Fitting an antibody to a DUF952 protein

Arginine gives a binder an awkward problem: its charged tip wants polar partners, while its long stem suits nonpolar company. The target here, a DUF952 domain-containing protein from Chloroflexota, presents neighbouring arginines on a helix, alongside ring-bearing side chains and acidic loops. An antibody Fv has to accommodate this mixture.

Target sequence: MFHLCTIDAWNHAQLAGSYQADSLHTEGFIHCSTNEQWPHVRRARFAGRDDLVLLAIDPELLRWPVVWEPGGEGNQVFPHVYGPLNLDAVISVQILPT

Starting Fv: VH: QVQLVQSGAEVKKPGSSVKVSCKASGGEYSFSRNIYSWVRQAPGQGLEWMGGIRLIYGTTNYAQKFQGRVTITADESTSTAYMELSSLRSEDTAVYYCARDGFFIPFGVWGQGTTVTVSS VL: DIQMTQSPSSVSTSVGDRVTITCRASQDIVHMLAWYQQKPGKAPKLLIYDASKLASGVPSRFSGSGSGTDFTLTISTLQPEDFATYYCQQAWSDPLTFGGGTKVDIK

Predicted structure:
């Protein structure tokens, strides 16, 4: 399971001890993607960014539930995390090409 | 099976505009949940992406080369996408294709193409 | 913009030959590369997406490989219906860009 964020947001999460996206406060969950979904989400929602990282997440290590819900594009469901990401569930971080 | 049917060939004078239609028909997917792109091909040349529309967000994106001259729109009631190119030049003579971008599979369905000839 | 450099620009070949076409991106595009076949007077047809995934109905003699900046389309045993022009296309960032094409002609 994967999440796109800025390197600044990830650095802040490491200092704070957990990751919280703005969507957690505005929508009640954090937007995540499958390995097949995240490149298309990047292209659609993060065009022109040069500061993105990809978090790989083991959902078995998450403290908050994952709910698979429609994400708007196509007839697809996306994984949503209904709470902050505990950092030990993040198994890798990749700096993405611009 | 989804089909994309485009409007017929057009002959235009320099400085005028052209509006090409692309009607989606058949298939099981909602028109409003798809992404439609426009690609052109000048005679004897390669393929060039012009822009696309993401209907679910109501957003468009254009190649910088065409920014300010191209407008991509859609009419959900008729399941039709449109591309309008203004201030036509002789170098805009090309075949114009619409293509549907399925979320994972880029440009899996193409229209038949519309020939636009710009001549004085 | 991401430039796609395709080579060779043409190849003269025979039925039964192995044909290899290369495509190089001007920057890392991960695996977001597609290959299309186009015959004269026809729209392009998708062959390969995500660098290596075969589109529905495409014969297994077509294969794609590569990641990052360097990509390859291979036709293992050329058939008469495979004489066409082939294009690569990056799907990583807008504007989407195509290679210059490779014309595969009968020798």
């Amino acid at each position: 399971m994967f999440h796109l964020c800025t390197i600044d947001a990830w650095n802040h999460a490491q200092l704070a001890g957990s990751y919280q996206a703005d969507s957690l406060h505005t929508e009640g969950f954090i937007h995540c993607s499958t390995n097949e979904q995240w490149p298309h989400v990047r292209r659609a929602r993060f065009a022109g960014r040069d500061d993105l990282v990809l978090l790989a997440i083991d959902p078995e290590l998450l403290r908050w539930p994952v709910v698979w819900e429609p994400g708007g594009e196509g007839n697809q469901v996306f994984p949503h995390v209904y709470g902050p990401l505990n950092l030990d569930a993040v198994i890798s971080v990749q700096i993405l090409p611009t | 099976q989804v089909q994309l049917v485009q409007s017929g060939a057009e002959v235009k004078k320099p400085g005028s505009s052209v509006k090409v239609s692309c009607k989606a028909s058949g298939g099981e997917y909602s028109f409003s949940r798809n992404i439609y792109s426009w690609v052109r091909q000048a005679p004897g040349q390669g393929l060039e992406w012009m822009g696309g529309i993401r209907l679910i967000y109501g957003t468009t994106n254009y190649a910088q080369k065409f920014q300010g001259r191209v407008t991509i729109t859609a009419d959900e009631s008729t399941s039709t996408a449109y591309m309008e190119l203004s201030s036509l030049r002789s170098e805009d003579t090309a075949v114009y294709y619409c293509a549907r971008d399925g979320f994972f599979i880029p440009f899996g369905v193409w229209g038949q193409g519309t020939t636009v000839t710009v001549s004085s | 913009d991401i430039q796609m450099t395709q080579s060779p620009s043409s190849v003269s070949t025979s039925v039964g030959d192995r044909v290899t076409i290369t495509c190089r991106a001007s920057q890392d595009i991960v695996h977001m590369l597609a290959w299309y076949q186009q015959k004269p007077g026809k729209a392009p047809k998708l062959l390969i997406y995500d660098a290596s995934k075969l589109a529905s109905g495409v014969p297994s003699r077509f294969s794609g490989s590569g990641s990052g900046t360097d990509f390859t389309l291979t036709i293992s045993t050329l058939q008469p219906e495979d004489f066409a022009t082939y294009y690569c296309q990056q799907a990583w960032s807008d504007p989407l860009t195509f290679g210059g094409g490779t014309k595969v002609d009968i020798k």

Every structure and outcome here comes from a model's prediction, and none from an experiment. H: and L: mark the binder's heavy and light chains, numbered sequentially, and unprefixed residues belong to the target. Each mutation is made on the incumbent, the best design so far, and compared with it.

At the start, CDR-H3 sets H:Phe103 and H:Phe104 against His40 and pairs H:Asp101 with Arg43. In CDR-L3, L:Trp92 lies against Trp38, Arg42 and Pro97.

Trial 1. Does L:S93P strengthen or weaken the predicted complex? Result: It weakens it greatly, and the incumbent stays. L:Ser93, in CDR-L3, hydrogen-bonds to Arg42. Proline has no hydroxyl and restricts the backbone beside L:Trp92. Either could matter, but the variant cannot be placed reliably on the target, so its contacts offer no explanation.

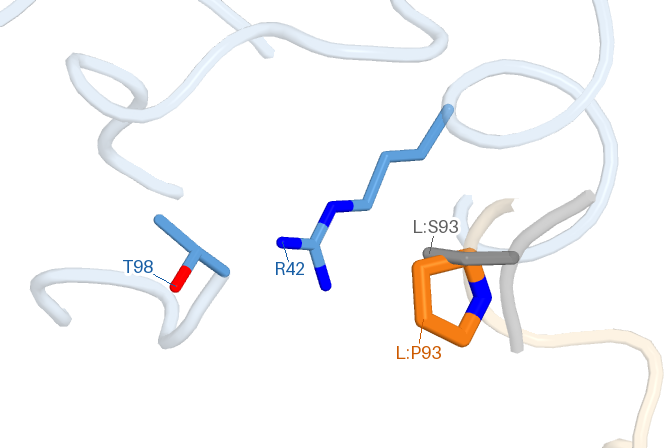
L:S93P near Arg42 and Thr98, with the old side chain gray, the new one orange and target residues blue. Throughout, dashed lines are the polar contacts of just the one model drawn; the discussion ignores those that don't recur across predictions.

Trial 2. Does predicted binding get worse or better with L:K53S? Result: Most likely neither, so lysine stays. L:Lys53, in CDR-L2, only grazes Glu36, and the shorter serine makes no lasting contact. Although the original charges are complementary, they appear to contribute little in this pose.

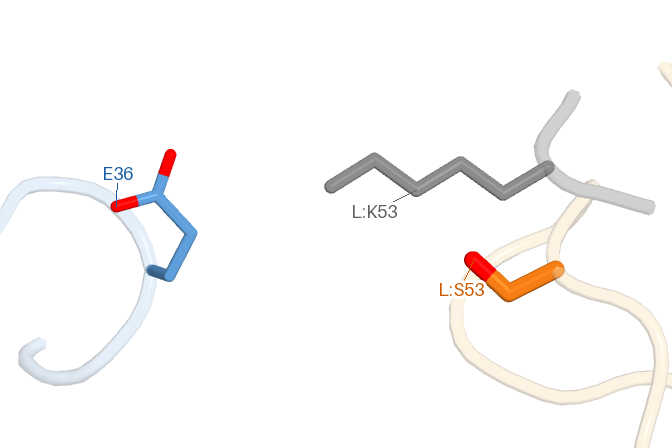
L:K53S beside Glu36.

Trial 3. Does H:F104Y tend to improve or spoil modelled binding? Result: It seems to do neither, and is set aside. H:Phe104 rests against Gln37, His40 and Gln76. Tyrosine hydrogen-bonds to both glutamines and touches Glu36, but leaves His40. The polar gains may simply balance the lost ring contact and the cost of shedding water.

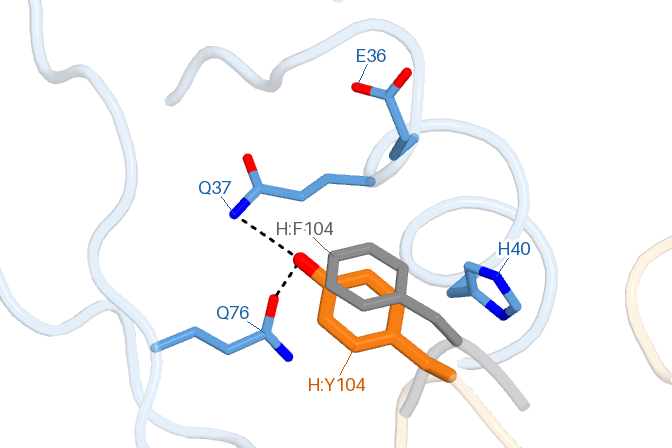
H:F104Y among Glu36, Gln37, His40 and Gln76.

Trial 4. In predicted binding, is H:Y29N an improvement or a regression? Result: Neither; it performs on par, and tyrosine remains. H:Tyr29, in CDR-H1, leans on Asn75, whereas asparagine has no stable partner. H:Phe103 also parts from Phe78. Both contacts look dispensable here.

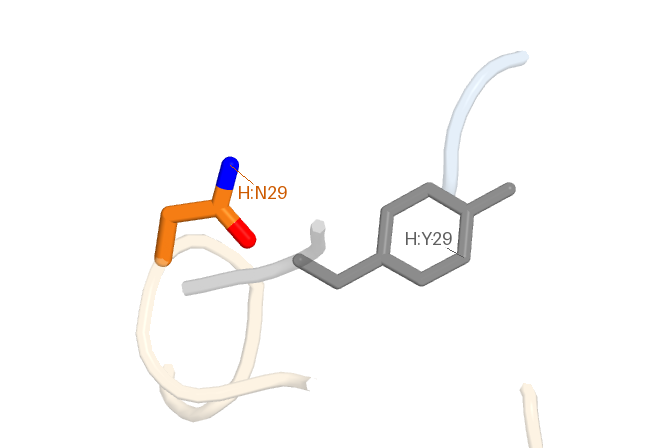
H:Y29N, with the old binder overlaid on the new pose and no target residue near enough to draw.

Trial 5. Does H:Y57F help or harm computed binding? Result: Neither, really, so the incumbent holds. H:Tyr57, in CDR-H2, brushes Arg45 and Glu73. Without the hydroxyl, the ring settles against Ala44 and Arg45, while L:Val30 meets Trp38. This extra contact brings no clear advantage.

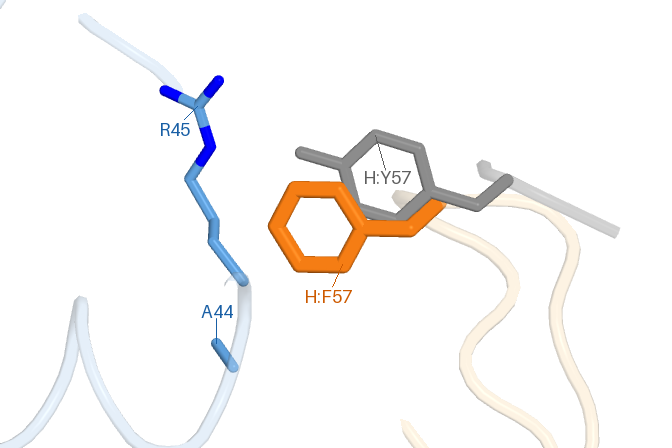
H:Y57F near Ala44 and Arg45, with the old binder overlaid on the new pose.

Trial 6. Does L:A91L strengthen or weaken the modelled complex? Result: It strengthens it and becomes the incumbent. L:Ala91, in CDR-L3, scarcely reaches Arg43. Leucine lies against that arginine and hydrogen-bonds to it through its own backbone, and a larger nonpolar side chain plausibly suits the arginine's stem. The surroundings shift too: L:Lys53 forms a salt bridge with Glu36, while H:Phe103 leaves Phe78, L:Asp28 leaves Pro97, and L:Trp92 loses its bond to the Thr98 backbone.

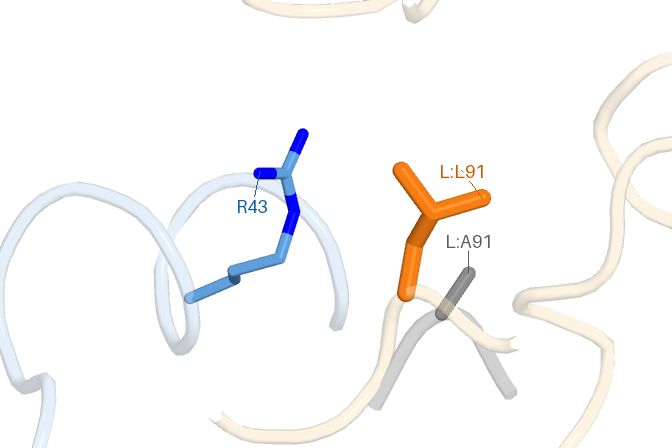
L:A91L beside Arg43.

Trial 7. Is binding expected to get worse or better with H:I56P? Result: Better, most likely, and proline is carried forward. H:Ile56, in CDR-H2, has only a glancing contact with Glu73, and proline has no steady partner, so direct contact does not explain the gain. H:Tyr57 lifts off Ala44 and Arg45, and H:Arg54 no longer holds its positive charge close to Arg43. Proline may reshape the loop and ease that repulsion.

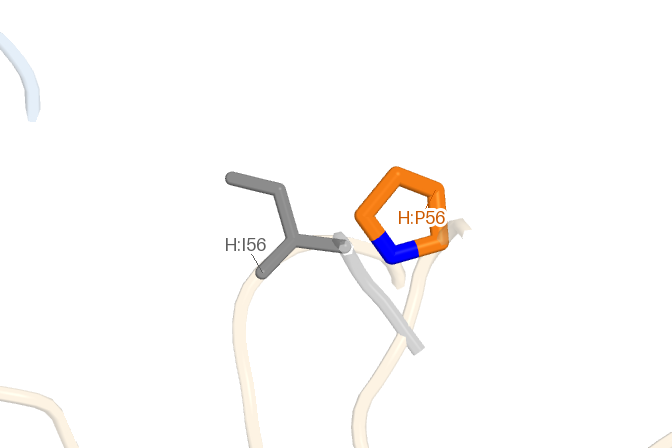
H:I56P, with the old binder overlaid on the new pose and no target residue within drawing range.

Trial 8. Does L:W92E tend to improve or spoil predicted binding? Result: It tends to spoil it badly, and tryptophan stays. L:Trp92 spans Trp38, Arg42 and Pro97, with a hydrogen bond from its backbone to Arg42 and, in this incumbent, one to the Thr98 backbone. Glutamate trades all this for a salt bridge with Arg42, and L:Ser93 loses its bond to that arginine. L:His31 gains contact with Glu36 and H:Phe103 with Phe78, but these do not compensate. A charge pair seems a poor substitute for a broad ring here.

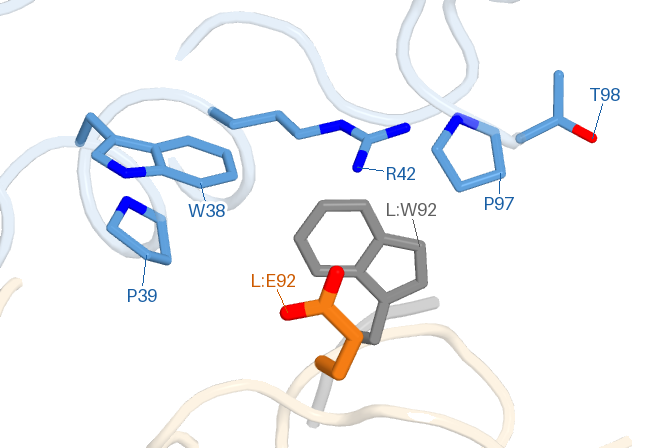
L:W92E among Trp38, Pro39, Arg42, Pro97 and Thr98.

Trial 9. For modelled binding, is L:S93R an improvement or a regression over the incumbent? Result: A regression, so serine is kept. Arginine gives up serine's hydrogen bond to Arg42 and instead lies along Thr98, bonding to its backbone. The lost bond probably matters, and a positive charge near Arg42 may add to the penalty.

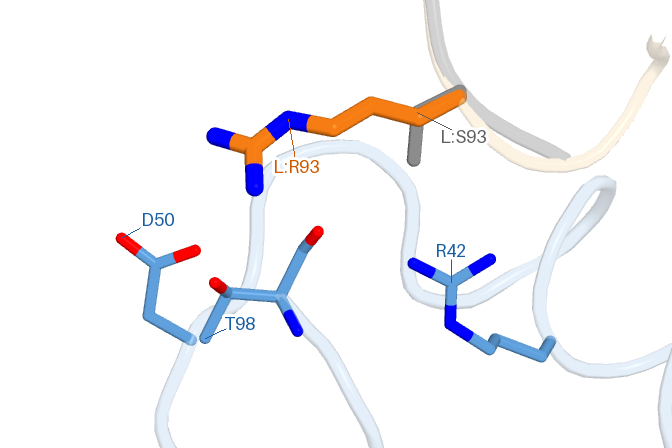
L:S93R with the target's Arg42, Asp50 and Thr98.

Trial 10. Does L:M32Y help or harm predicted binding? Result: It harms it severely, and methionine remains. L:Met32, in CDR-L1, nestles against Pro39 and His40. The tyrosine variant yields no trustworthy arrangement with the target, so the cause is uncertain. A rigid ring may not fit where a slim, flexible chain does.

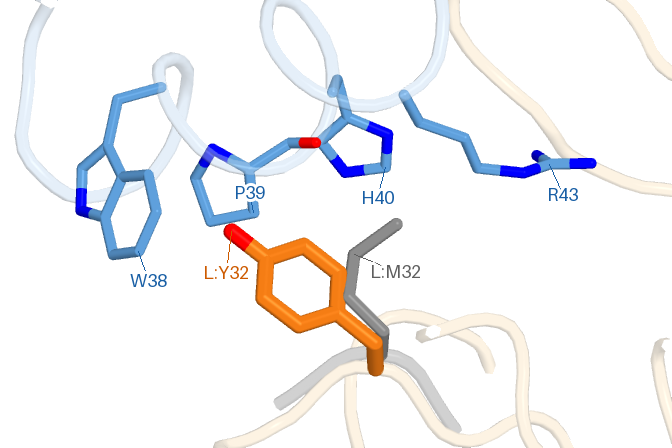
L:M32Y overlaid on the earlier design's pose, near Trp38, Pro39, His40 and Arg43.

Trial 11. Does L:S93Q strengthen or weaken the computed complex? Result: It weakens it, and is dropped. Like arginine, glutamine bonds to the Thr98 backbone in place of Arg42. Because glutamine is neutral, charge repulsion cannot explain both results. The short reach of serine's hydroxyl seems better matched to Arg42.

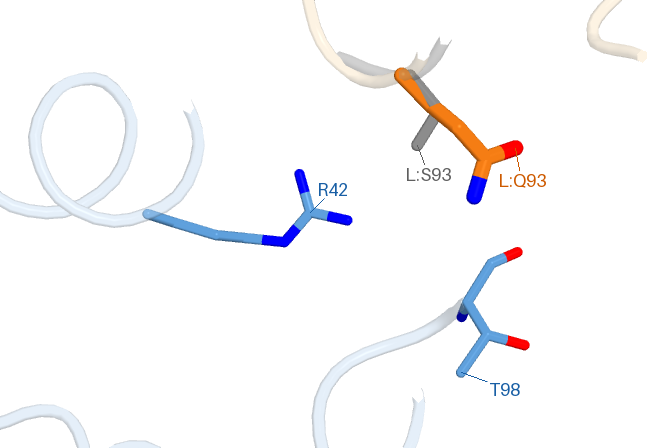
L:S93Q near Arg42 and Thr98.

Trial 12. Does modelled binding get worse or better with H:R33K? Result: Most likely neither, leaving the incumbent unchanged. H:Arg33, in CDR-H1, sits near the similarly charged Arg45. Lysine keeps the positive charge but has no consistent target contact. Any repulsion relieved is apparently minor.

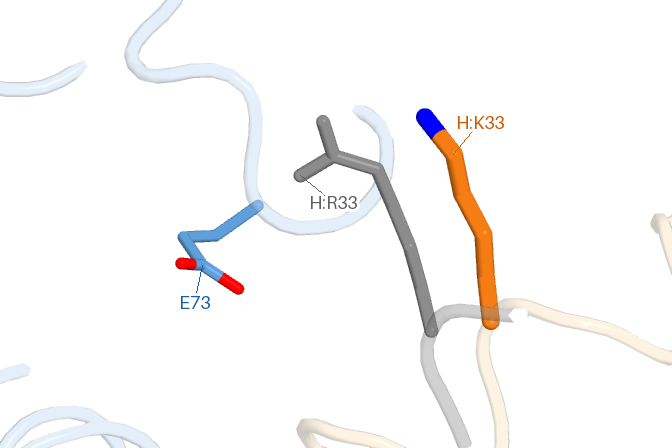
H:R33K near Glu73.

Trial 13. Does H:D101L tend to improve or spoil computed binding? Result: It seems to do neither, so aspartate stays. The salt bridge from H:Asp101 to Arg43 gives way to nonpolar contact from leucine. The backbones of H:Gly102 and H:Phe103 now hydrogen-bond to Arg43, and L:Met32 touches it, while L:Leu91 loses contact and H:Arg54 loses its bond to the Arg43 backbone. The arginine appears equally well served by this different set of polar and nonpolar partners.

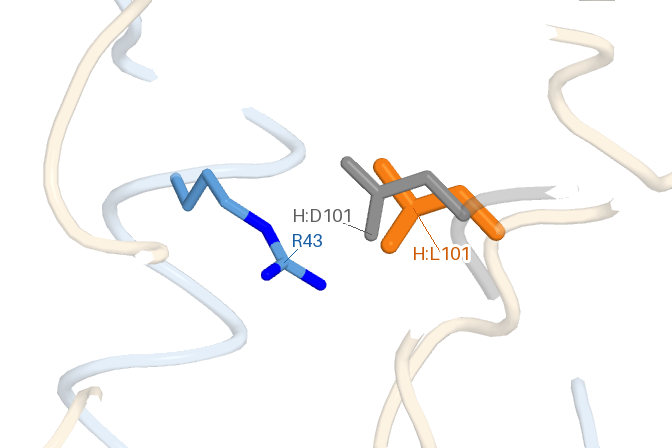
H:D101L beside Arg43.

Trial 14. Is L:W92Y an improvement or a regression in predicted binding? Result: Neither; it matches the incumbent, which is retained. Tyrosine still covers Arg42 and Pro97 and keeps the backbone bond to Arg42. It loses Trp38 and bonds to the backbone of Pro97 instead of Thr98. Elsewhere, L:Val30 meets Pro39, L:His31 bonds to the Glu36 backbone, and H:Phe104 shifts from Gln37 to Glu73. Taken with glutamate, this suggests that an aromatic face matters more than tryptophan itself.

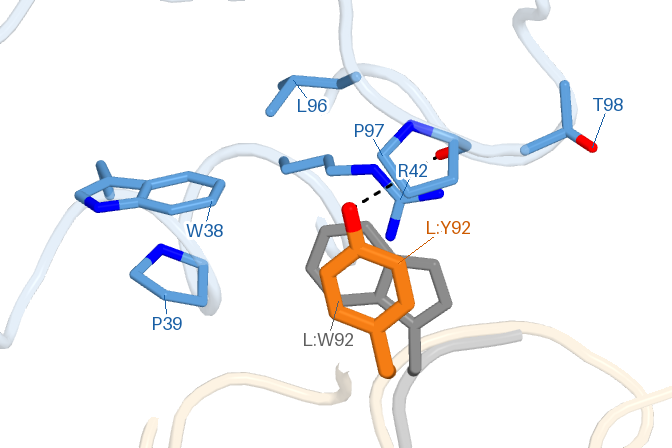
L:W92Y among Trp38, Pro39, Arg42, Leu96, Pro97 and Thr98 of the target.

Trial 15. Does L:H31F help or harm modelled binding? Result: It helps, and the variant becomes the incumbent. L:His31, in CDR-L1, touches Pro39. Phenylalanine keeps that contact and extends to Glu36, as H:Phe104 moves from Gln37 to Glu73. The same move brought no gain in trial 14, so the likelier cause is a larger, less polar ring covering the proline and the glutamate's carbon chain.

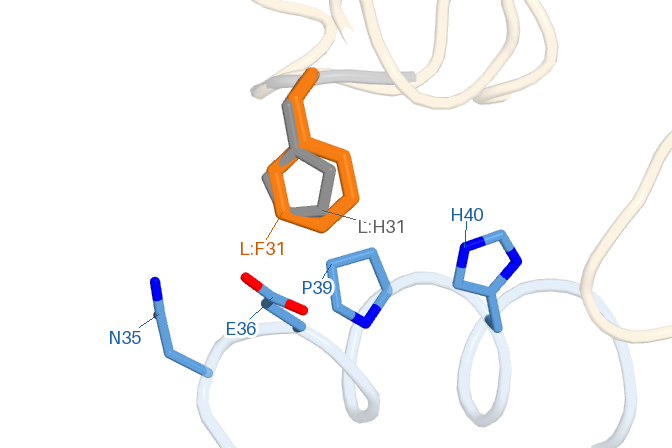
L:H31F near Asn35, Glu36, Pro39 and His40.

Trial 16. Does L:L91G strengthen or weaken the predicted complex? Result: It weakens it, so leucine is kept. Glycine can hydrogen-bond to Arg43 through its backbone, but has no side chain to lay against it. H:Arg54 also loses its bond to the Arg43 backbone, and H:Phe104 regains Gln37. With alanine and glycine both behind leucine, nonpolar bulk looks more important than the backbone bond alone.

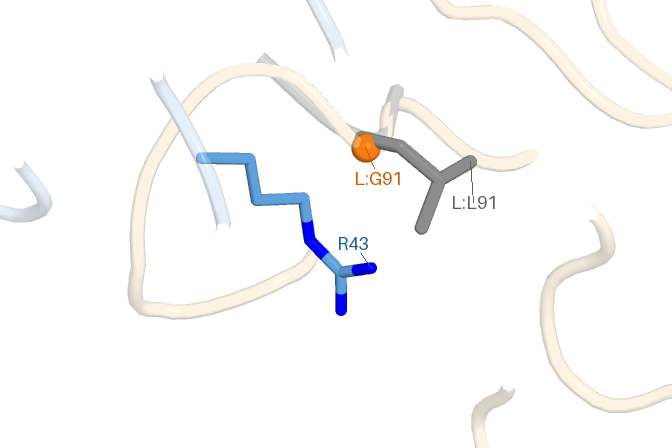
L:L91G beside Arg43.

Trial 17. Is binding predicted to get worse or better with H:R33N? Result: Most likely neither, and arginine stays. H:Arg33 now just skims Gly72, and asparagine makes no regular contact. H:Arg54 loses its bonds to the backbones of Arg43 and Ala44 without evident cost. As with lysine, position H:33 seems to contribute little.

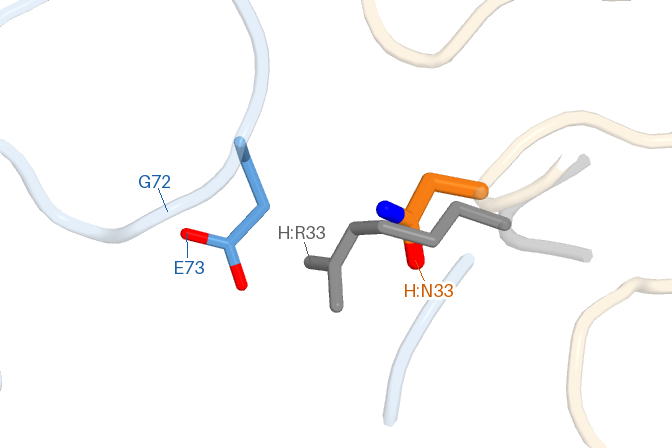
H:R33N near Gly72 and Glu73.

The best design overall carries L:A91L, H:I56P and L:H31F. It is predicted to bind far better than the starting Fv, with a confidently modelled interface.

Final Fv: VH: QVQLVQSGAEVKKPGSSVKVSCKASGGEYSFSRNIYSWVRQAPGQGLEWMGGIRLPYGTTNYAQKFQGRVTITADESTSTAYMELSSLRSEDTAVYYCARDGFFIPFGVWGQGTTVTVSS VL: DIQMTQSPSSVSTSVGDRVTITCRASQDIVFMLAWYQQKPGKAPKLLIYDASKLASGVPSRFSGSGSGTDFTLTISTLQPEDFATYYCQQLWSDPLTFGGGTKVDIK

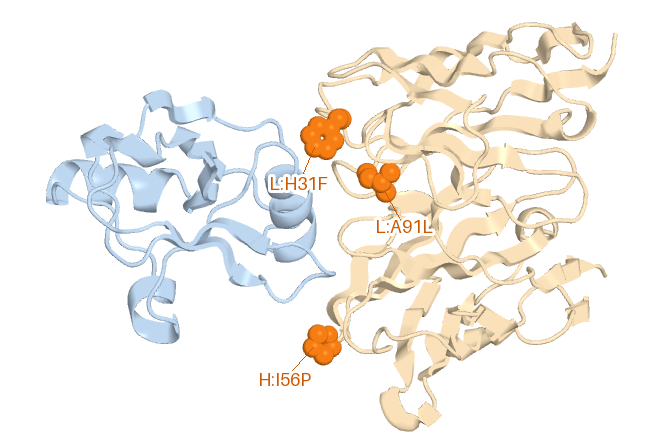
The whole final complex, with the target pale blue, the binder pale orange and side chains changed from the start as orange spheres.

What does this target want from a binder? The predictions favor close coverage of the stretch from Glu36 to Ala44, led by the light chain. At Arg42 they favor an aromatic ring at L:92, reaching also to Pro97, and a small hydrogen-bonding serine at L:93. At Arg43 they favor nonpolar bulk at L:91, with either aspartate or leucine at H:101. Around Pro39 and His40 they favor phenylalanine at L:31 and flexible methionine at L:32.

In the heavy chain, proline is favored at H:56, perhaps for loop shape, and either phenylalanine or tyrosine serves at H:104. H:Phe103 contacts His40, Val41, Ala44 and Glu73 in the final model, although no trial tests it. The substitutions tried at H:29, H:33, H:57 and L:53 make little difference.

The predictions disfavor glutamate at L:92, proline or long polar side chains at L:93, tyrosine at L:32 and very small residues at L:91. Across these models, an added salt bridge or hydrogen bond is no guarantee of a gain, and the fit of each side chain against the helix appears to count for more.